# Reshaping a nanobody interface against a transglycosylase SLT domain protein

The target is a transglycosylase SLT domain-containing protein from Rhodospirillaceae bacterium TMED167, and the sequence used may cover just one domain. The site is a helical stretch and the loop that follows it, where aromatic side chains sit among charged and polar ones.

Target sequence: MAPDARQLRELVIKPALSEIELWSPAAEELVLGTAIIESRLSFIKQLGRGPALGLWQIEPDTHRDVYQNFLEYREGLYDQVMSLSAPGQTFEENLTSNMQYGAAICRLC

Starting nanobody (VHH): QVQLQESGGGLVQPGGSLRLSCAASGTIVSDNIMGWYRQAPGKERELVASIPTRGRLKYAESVEGRFTISRDNVKNTLYLQMNSLKPEDTAMYYCRDQFETSWGQGTQVTVSS

This is the structural model for those sequences.
């Protein structure tokens, strides 16, 4: 199932970026454009062989770097990202299947 | 290849204690964000406790004050000390690197009179 770009903007990106207090019109456009370029809004795992995950096609090593080299030093922002996560899923599972979480991680890249 | 082996589960009376262990190979516990999860029959899996590479420990509200996550970097092992156990803590418990997606067999904890 492919999300409509308008719905992705309004129901996923804007709420996620607002929750982490990093929304702006420019940030919203960048995150939306990245999803379109990376996944064409049609797949959540890299086609063929490759480890990139979610609508934003974020590599696992990049995902780990966001935490280890940034979020772990920003406790307030860390908690805001966690508020978007599904607590029964690992960070990698969230990146794959939780669009608001994925949008937030994309914004922090 | 990352391998995580949970152990230490068992049957215990309410108010009792258990210590779960997670022996790791193929990854270094201190270099990763690790967590304990649990899943009771018919329920969604939930995060119980998380230990970051730096910063503060995180706990589910239902276990805060009763459970303690820790690690031993020499043995490359993650622990969950569970005190004041209640019947609602009955579940299969799993340890995970937060950046992994596959789940192993876990270790069963049963709290029953």
């Amino acid at each position: 199932m492919a999300p409509d770009a308008r719905q992705l903007r309004e129901l996923v990106i804007k709420p996620a970026l607002s929750e982490i207090e990093l929304w702006s019109p420019a940030a919203e456009e960048l995150v939306l454009g990245t999803a379109i370029i990376e996944s064409r809004l049609s797949f959540i795992k890299q086609l063929g062989r490759g480890p990139a995950l979610g609508l934003w096609q974020i590599e696992p090593d990049t995902h780990r770097d966001v935490y280890q080299n940034f979020l772990e030093y920003r406790e307030g922002l860390y908690d805001q990202v966690m508020s978007l996560s599904a607590p029964g899923q690992t960070f990698e599972e969230n990146l794959t299947s939780n669009m608001q979480y994925g949008a937030a991680i994309c914004r922090l890249c | 290849q990352v391998q995580l082996q949970e152990s230490g589960g068992g049957l215990v009376q309410p108010g009792g204690s258990l210590r779960l262990s997670c022996a790791a190979s193929g990854t270094i516990v201190s270099d990763n964000i690790m967590g304990w999860y649990r899943q009771a029959p018919g329920k969604e899996r939930e995060l119980v406790a998380s230990i970051p590479t730096r910063g503060r420990l995180k706990y589910a509200e239902s276990v805060e004050g009763r459970f303690t996550i820790s690690r031993d970097n020499v043995k490359n092992t993650l622990y969950l000390q569970m005190n004041s156990l209640k019947p609602e803590d009955t579940a299969m418990y799993y340890c995970r690197d937060q950046f992994e997606t596959s789940w192993g067999q876990g270790t069963q904890v049963t709290v029953s009179s």

All structures and binding outcomes here come from a structure prediction model, and none has been measured experimentally. Residues are numbered sequentially along each chain, without an antibody numbering scheme. Each mutant is compared with the parent sequence, meaning the best design up to that point.

## CDR1 and CDR3 around target Tyr67 and Phe91

The first swap is I33Y in CDR1, and computed binding stays about level, so Ile33 remains. The binder's isoleucine rests against target Tyr67, Glu72 and Phe91. Tyrosine keeps the aromatic neighbours and hydrogen-bonds to Glu72, but other contacts drop out, including the backbone hydrogen bond from binder Thr53 to that same glutamate. The gain and the losses may simply cancel.

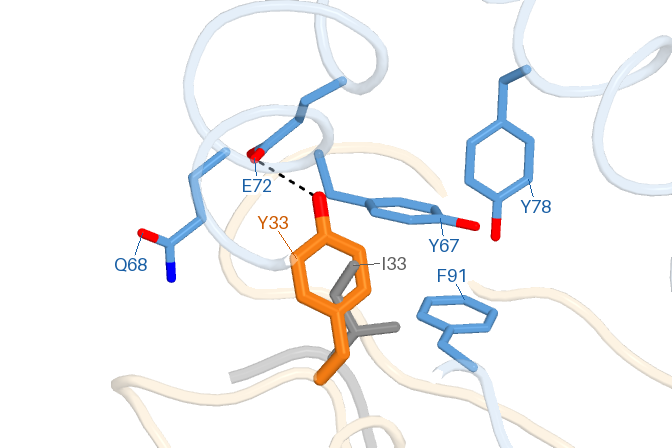
I33Y, with the old side chain in gray, the new one in orange, and target residues including Tyr67, Glu72 and Phe91 in blue. Dashes in these pictures mark polar contacts in a single prediction; the discussion ignores those that don't recur across predictions.

F99Y in CDR3 is predicted to be severely damaging and is discarded. Binder Phe99 nestles among target His63, Arg64, Tyr67 and Phe91. With tyrosine there, the model cannot place the nanobody reliably, so there are no new contacts to inspect. A buried hydroxyl needs room and a hydrogen-bond partner, and with this particular set of binder neighbours it may lack one or both.

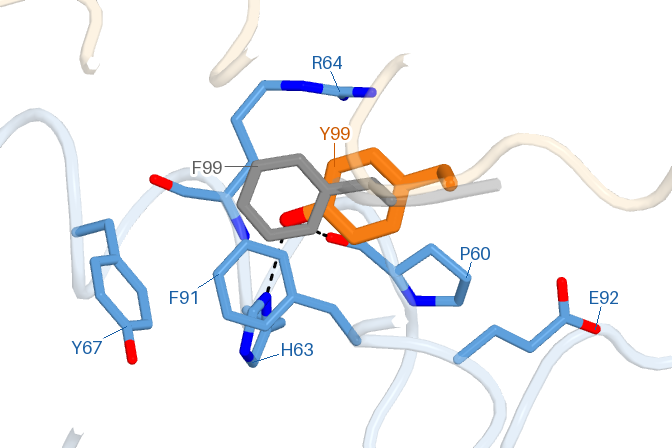
F99Y among target His63, Arg64, Tyr67 and Phe91.

## The surface from target Glu72 to Phe91

With P52N in CDR2, computed binding goes up, and this mutant becomes the parent sequence. Proline only grazes target Glu72, whereas asparagine settles against it, and the adjacent binder Thr53 now packs there too. Removing proline's backbone constraint may let the loop fit the helix more closely.

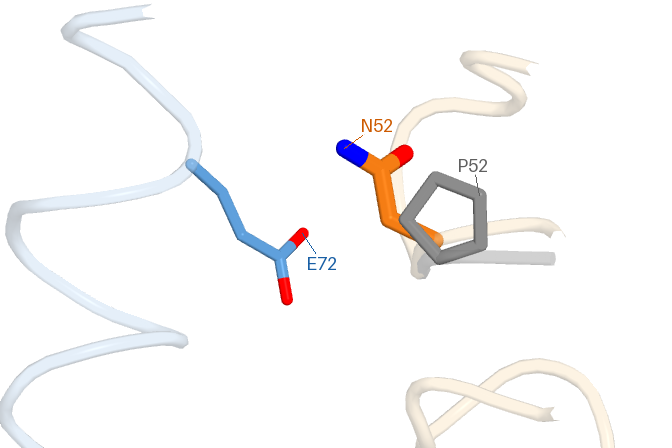
P52N beside target Glu72.

Q98F in CDR3 is predicted to be tolerated but brings no gain, so it is not kept. Binder Gln98 pairs its backbone with those of target Phe91 and Glu92, and also hydrogen-bonds to the Phe91 backbone through its side chain. Phenylalanine retains only the packing against Phe91, and binder Tyr37, Leu47 and Glu100 lose contacts with the target loop. A larger nonpolar surface may make up the difference.

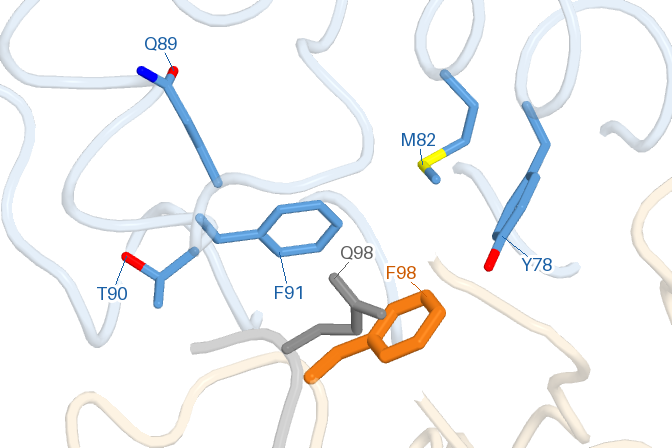
Q98F near target Met82, Thr90 and Phe91.

Shrinking a CDR1 side chain with I33S leaves the nanobody about as likely to bind, by the model, and the parent sequence stands. Serine loses isoleucine's contact with target Tyr67 and hardly reaches Glu72 or Phe91. Binder Thr53 gains contact with target Gln68 while giving up its backbone bond to Glu72. Apparently the isoleucine matters less than its snug position suggests.

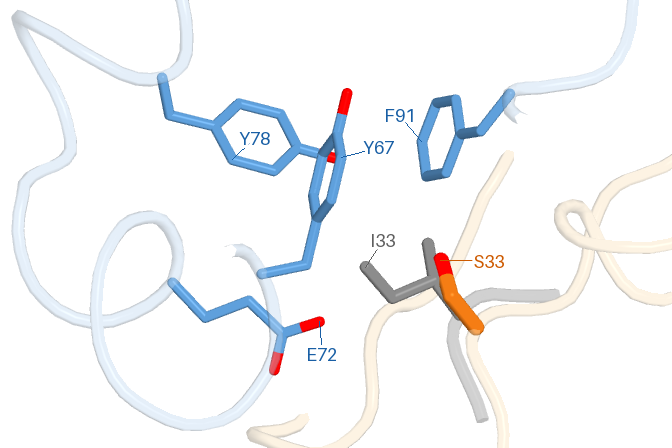
I33S with target Tyr67, Glu72, Tyr78 and Phe91.

Q98T is predicted to weaken binding and is dropped. Threonine still lies against target Phe91 and pairs with its backbone, but glutamine's side-chain hydrogen bond and the backbone link to Glu92 are gone. Binder Arg96 also leaves target Thr90. Unlike phenylalanine, this short, branched residue may offer too little surface to repay the lost bonds.

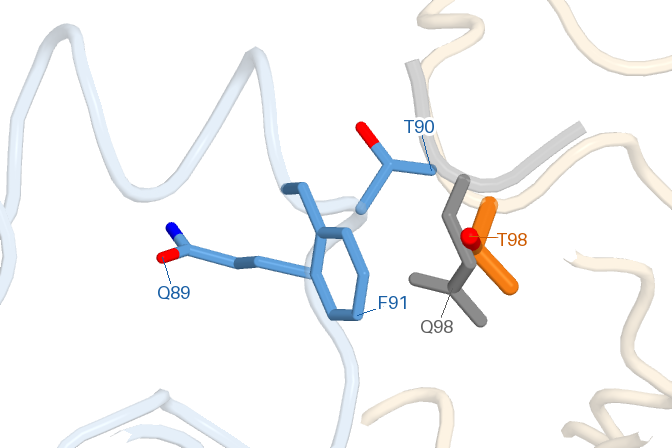
Q98T next to target Gln89, Thr90 and Phe91.

Removing a CDR3 charge with E100Q makes no real difference to computed binding, and Glu100 stays. Either residue hydrogen-bonds to target Thr90 through its main chain, a contact that does not require a particular side chain.

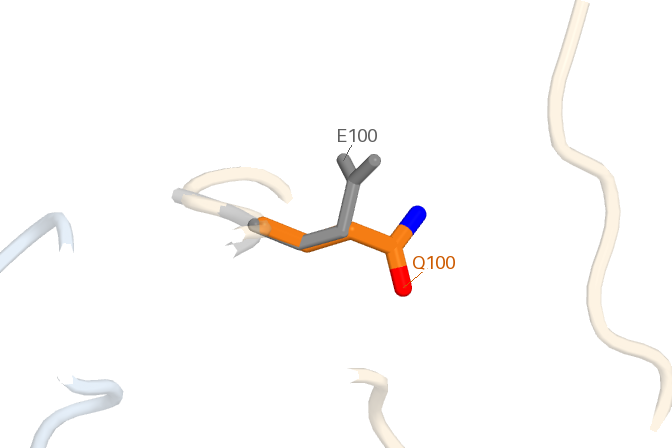
E100Q, with no target residue near enough to be drawn.

## CDR2 and CDR1 along the target helices

K58R in CDR2 is predicted to be advantageous and joins the parent sequence. Lysine offers only a salt bridge to target Asp79. Arginine preserves it and also lies against Tyr78 and Met82, as suits a flat guanidinium group that can both pair with an acid and cover nonpolar surface. Binder Asn52 and Arg56 now reach Tyr78 as well, and Arg56 forms a salt bridge with target Glu75. This broader CDR2 footprint seems to outweigh some lost CDR3 contacts, including hydrogen bonds from Gln98.

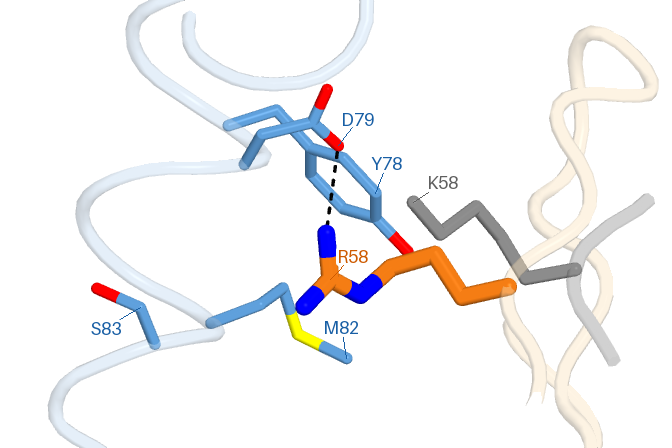
K58R facing target Tyr78, Asp79, Met82 and Ser83.

Computed binding goes down with T53Y, so this CDR2 swap is left behind. Binder Thr53 holds target Glu72 through both backbone and side-chain hydrogen bonds. Tyrosine leans on Gln68 and Glu72 but makes neither bond, and binder Asp31 loses its backbone bond to Gln68. A new hydrogen bond from binder Asn52 to Glu72 appears not to compensate. The ring probably carries its hydroxyl too far out to stand in for threonine's.

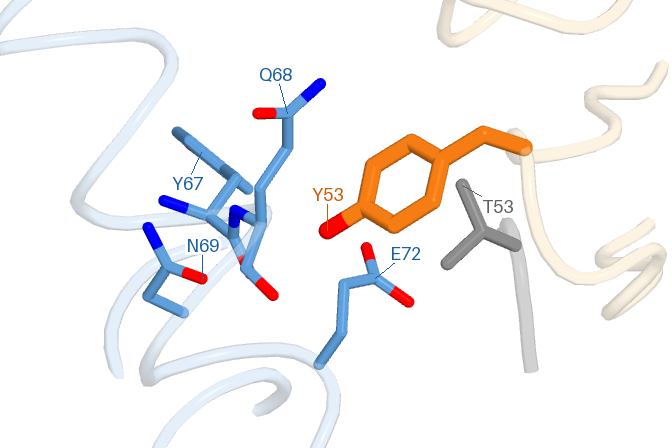
T53Y alongside target Tyr67, Gln68, Asn69 and Glu72.

The T53V mutant is also less likely to bind, by the model, and Thr53 is retained. Valine has nearly the shape of threonine, with a methyl replacing the hydroxyl. It keeps the packing and backbone bond to target Glu72 but cannot make the side-chain bond, and the link from binder Asp31 to target Gln68 disappears again. Together, these swaps suggest that a hydroxyl close to the backbone is what counts here.

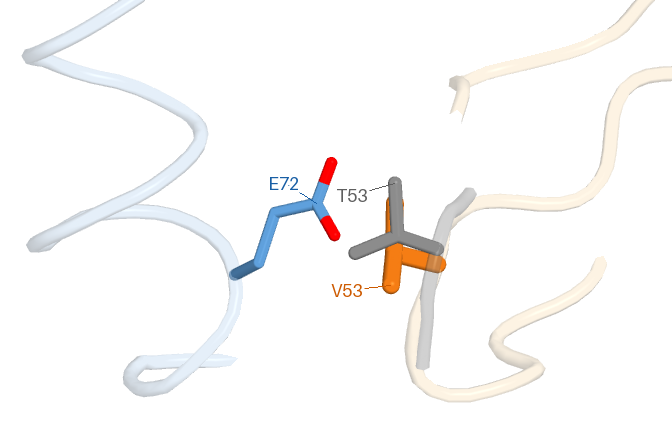
T53V beside target Glu72.

Combining N32L in CDR1 with N52F and R58G in CDR2 is predicted to be damaging, and none is carried forward. Binder Leu32 cannot reproduce asparagine's hydrogen bond to target Arg64, while Phe52 keeps the contacts with target Glu72 and Tyr78. Glycine gives up arginine's whole hold on Tyr78, Asp79 and Met82, and binder Ile33, Thr53 and Arg54 stop packing against Glu72. Losing the arginine is a plausible cause, but the simultaneous swaps prevent a firm assignment.

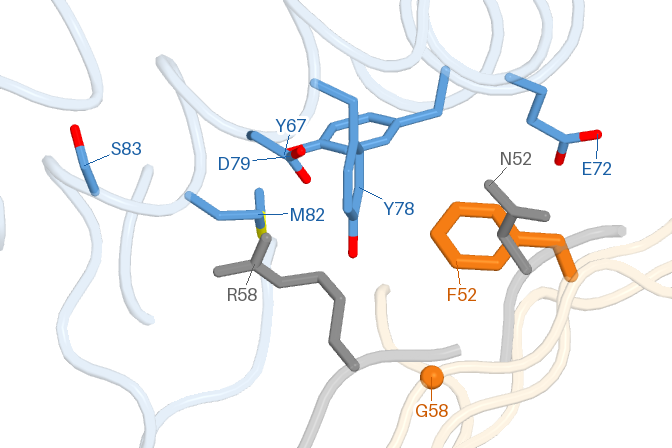
N52F and R58G with target Glu72, Tyr78, Asp79 and Met82.

N32Q leaves computed binding essentially unchanged and is not adopted. Glutamine carries the same amide as asparagine on a longer stem and still hydrogen-bonds to target Arg64, so the chemistry of this contact is preserved.

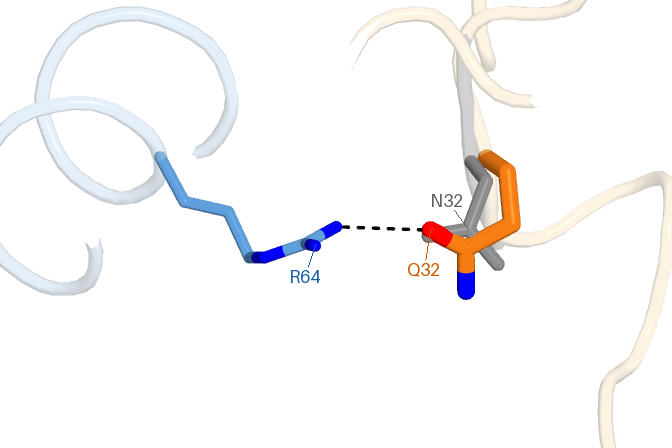
N32Q near target Arg64.

Together, N52L, R58Y and E100D are predicted to be tolerated, with no advantage that would change the parent sequence. Binder Leu52 touches target Glu72 and Tyr78 as asparagine does, and Asp100 keeps the backbone bond to target Thr90. Binder Tyr58 lies against Tyr78 and replaces the Asp79 salt bridge with a hydrogen bond, though it misses Met82. Binder Arg56 loses its contacts with Glu75 and Tyr78, while Arg54 gains a backbone bond to Glu72. Tyrosine may cover much of arginine's role by combining a flat face with a polar tip, although the other swaps could be masking a cost.

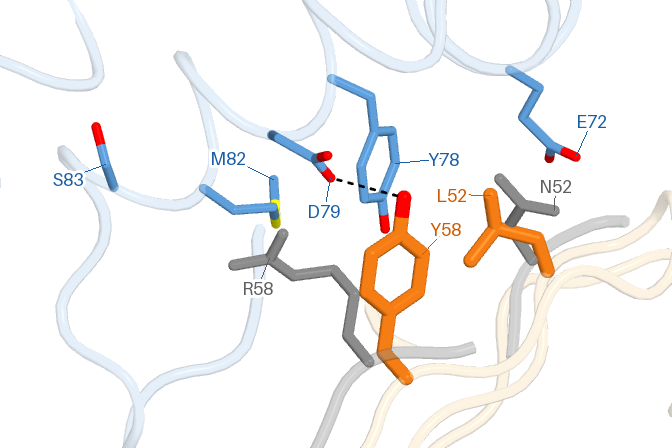
R58Y and N52L with target Glu72, Tyr78, Asp79 and Met82.

## Around target Arg64 and Phe91

N32T in CDR1 is predicted to strengthen binding, and the mutant becomes the parent sequence. Threonine loses asparagine's hydrogen bond to target Arg64 and only brushes that residue. Binder Tyr37 also loses contact with target Gly88, and binder Gln98 loses its backbone pairing with target Phe91. The contacts do not explain this improvement.

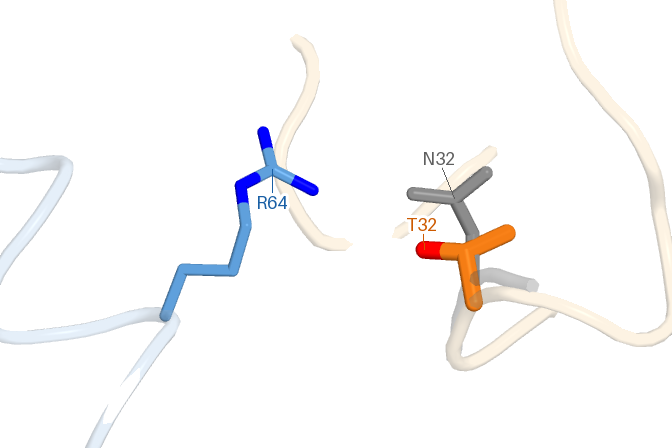
N32T next to target Arg64.

With F99E, computed binding falls sharply, and the swap is rejected. The model finds no dependable arrangement for the complex. The binder's phenyl ring normally sits among target His63, Arg64, Tyr67 and Phe91. Glutamate probably sacrifices that packing and puts a charge where shedding water is costly, even with an arginine nearby.

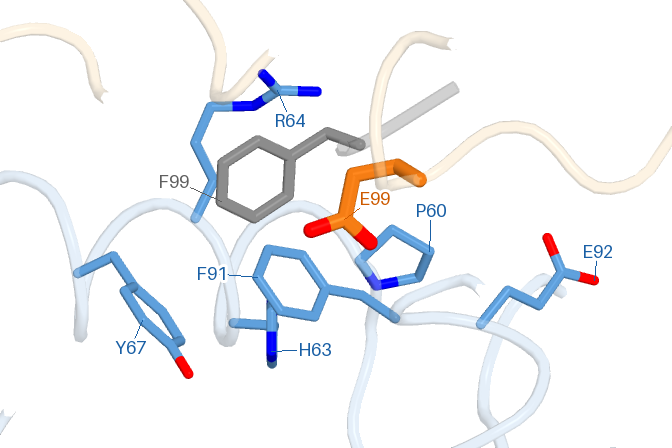
F99E among target His63, Arg64, Tyr67 and Phe91.

A mutant carrying I28T in CDR1 with Q98M and F99Y in CDR3 is more likely to bind, by the model, and all three swaps enter the parent sequence. Binder position 28 has no lasting contact with the target before or after. Binder Met98 packs against target Phe91, which is all that glutamine is still doing at this stage. Binder Tyr99 contacts target Arg64 and Phe91 but no longer His63 or Tyr67, and binder Arg58 adds a hydrogen bond to target Ser83.

Recall that F99Y alone is predicted to be severely damaging in the starting design. Here the ring seems to sit differently, perhaps accommodated by the flexible methionine or by the earlier swaps. No single change can take the credit, but the effect of a swap can evidently depend on the sequence around it.

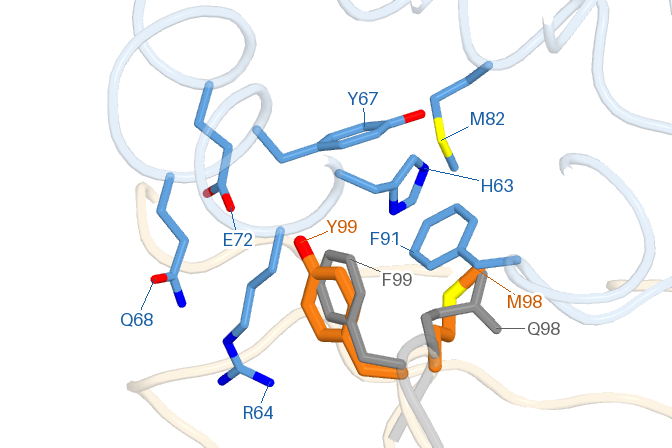
F99Y and Q98M with target His63, Arg64, Tyr67 and Phe91.

## CDR2 at target Tyr73

R54F is predicted to be neutral, so Arg54 stays in the binder. Both side chains rest against target Glu72 and Tyr73, although the mutant loses the backbone bond from binder Asp31 to target Gln68. Despite the nearby acid, this position appears to supply packing surface more than charge.

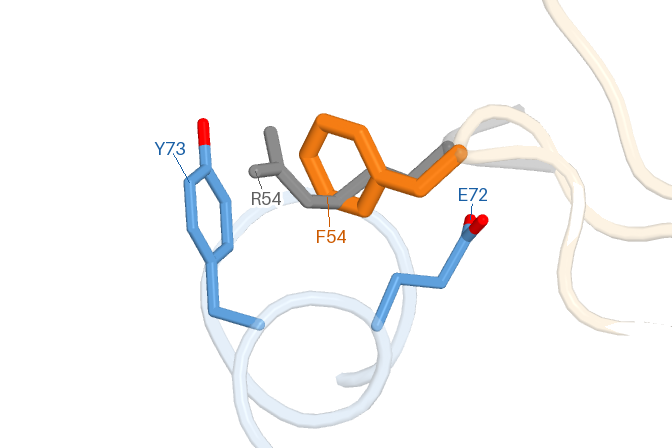
R54F against target Glu72 and Tyr73.

## The whole interface

The best design overall carries I28T, N32T, P52N, K58R, Q98M and F99Y. Its computed binding is far better than that of the starting nanobody, and its interface is modelled with confidence.

Final sequence: QVQLQESGGGLVQPGGSLRLSCAASGTTVSDTIMGWYRQAPGKERELVASINTRGRLRYAESVEGRFTISRDNVKNTLYLQMNSLKPEDTAMYYCRDMYETSWGQGTQVTVSS

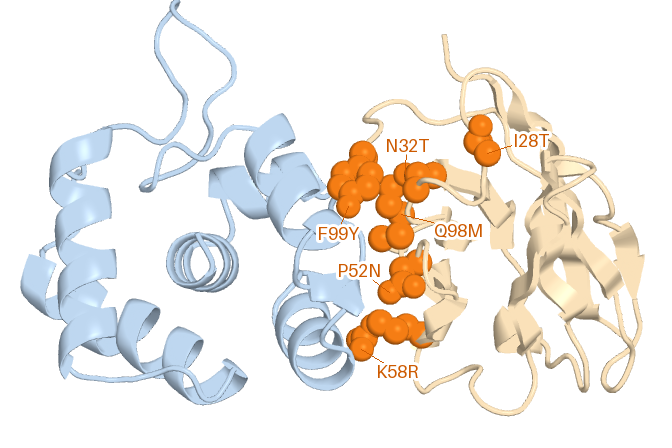
The whole final complex, with the target in pale blue, the binder in pale orange and the side chains that differ from the start as orange spheres.

The predictions favor a CDR2 that meets the target's acids while covering the nonpolar surface beside them. At binder position 58, that means a large side chain with a polar end, with arginine the best supported choice against target Tyr78, Asp79 and Met82. Binder Arg56 adds salt bridges to target Glu75 and Asp79, though it is never varied. Facing target Glu72, the model prefers threonine at binder position 53 and asparagine over proline at 52.

In CDR3, the predictions favor an aromatic ring at binder position 99 against target Arg64 and Phe91, with a sizeable neighbour at 98 such as glutamine, phenylalanine or methionine. Tyrosine at 99 is supported only in the combination that includes Met98 and Thr28. In CDR1, threonine is preferred at 32 for reasons that remain unclear, while binder positions 33, 54 and 100 accept the alternatives tried.

The swaps to avoid, by the model, are glutamate at 99, threonine at 98, valine or tyrosine at 53, and probably glycine at 58. Tyrosine at 99 should not be moved into another binder sequence without checking the prediction again.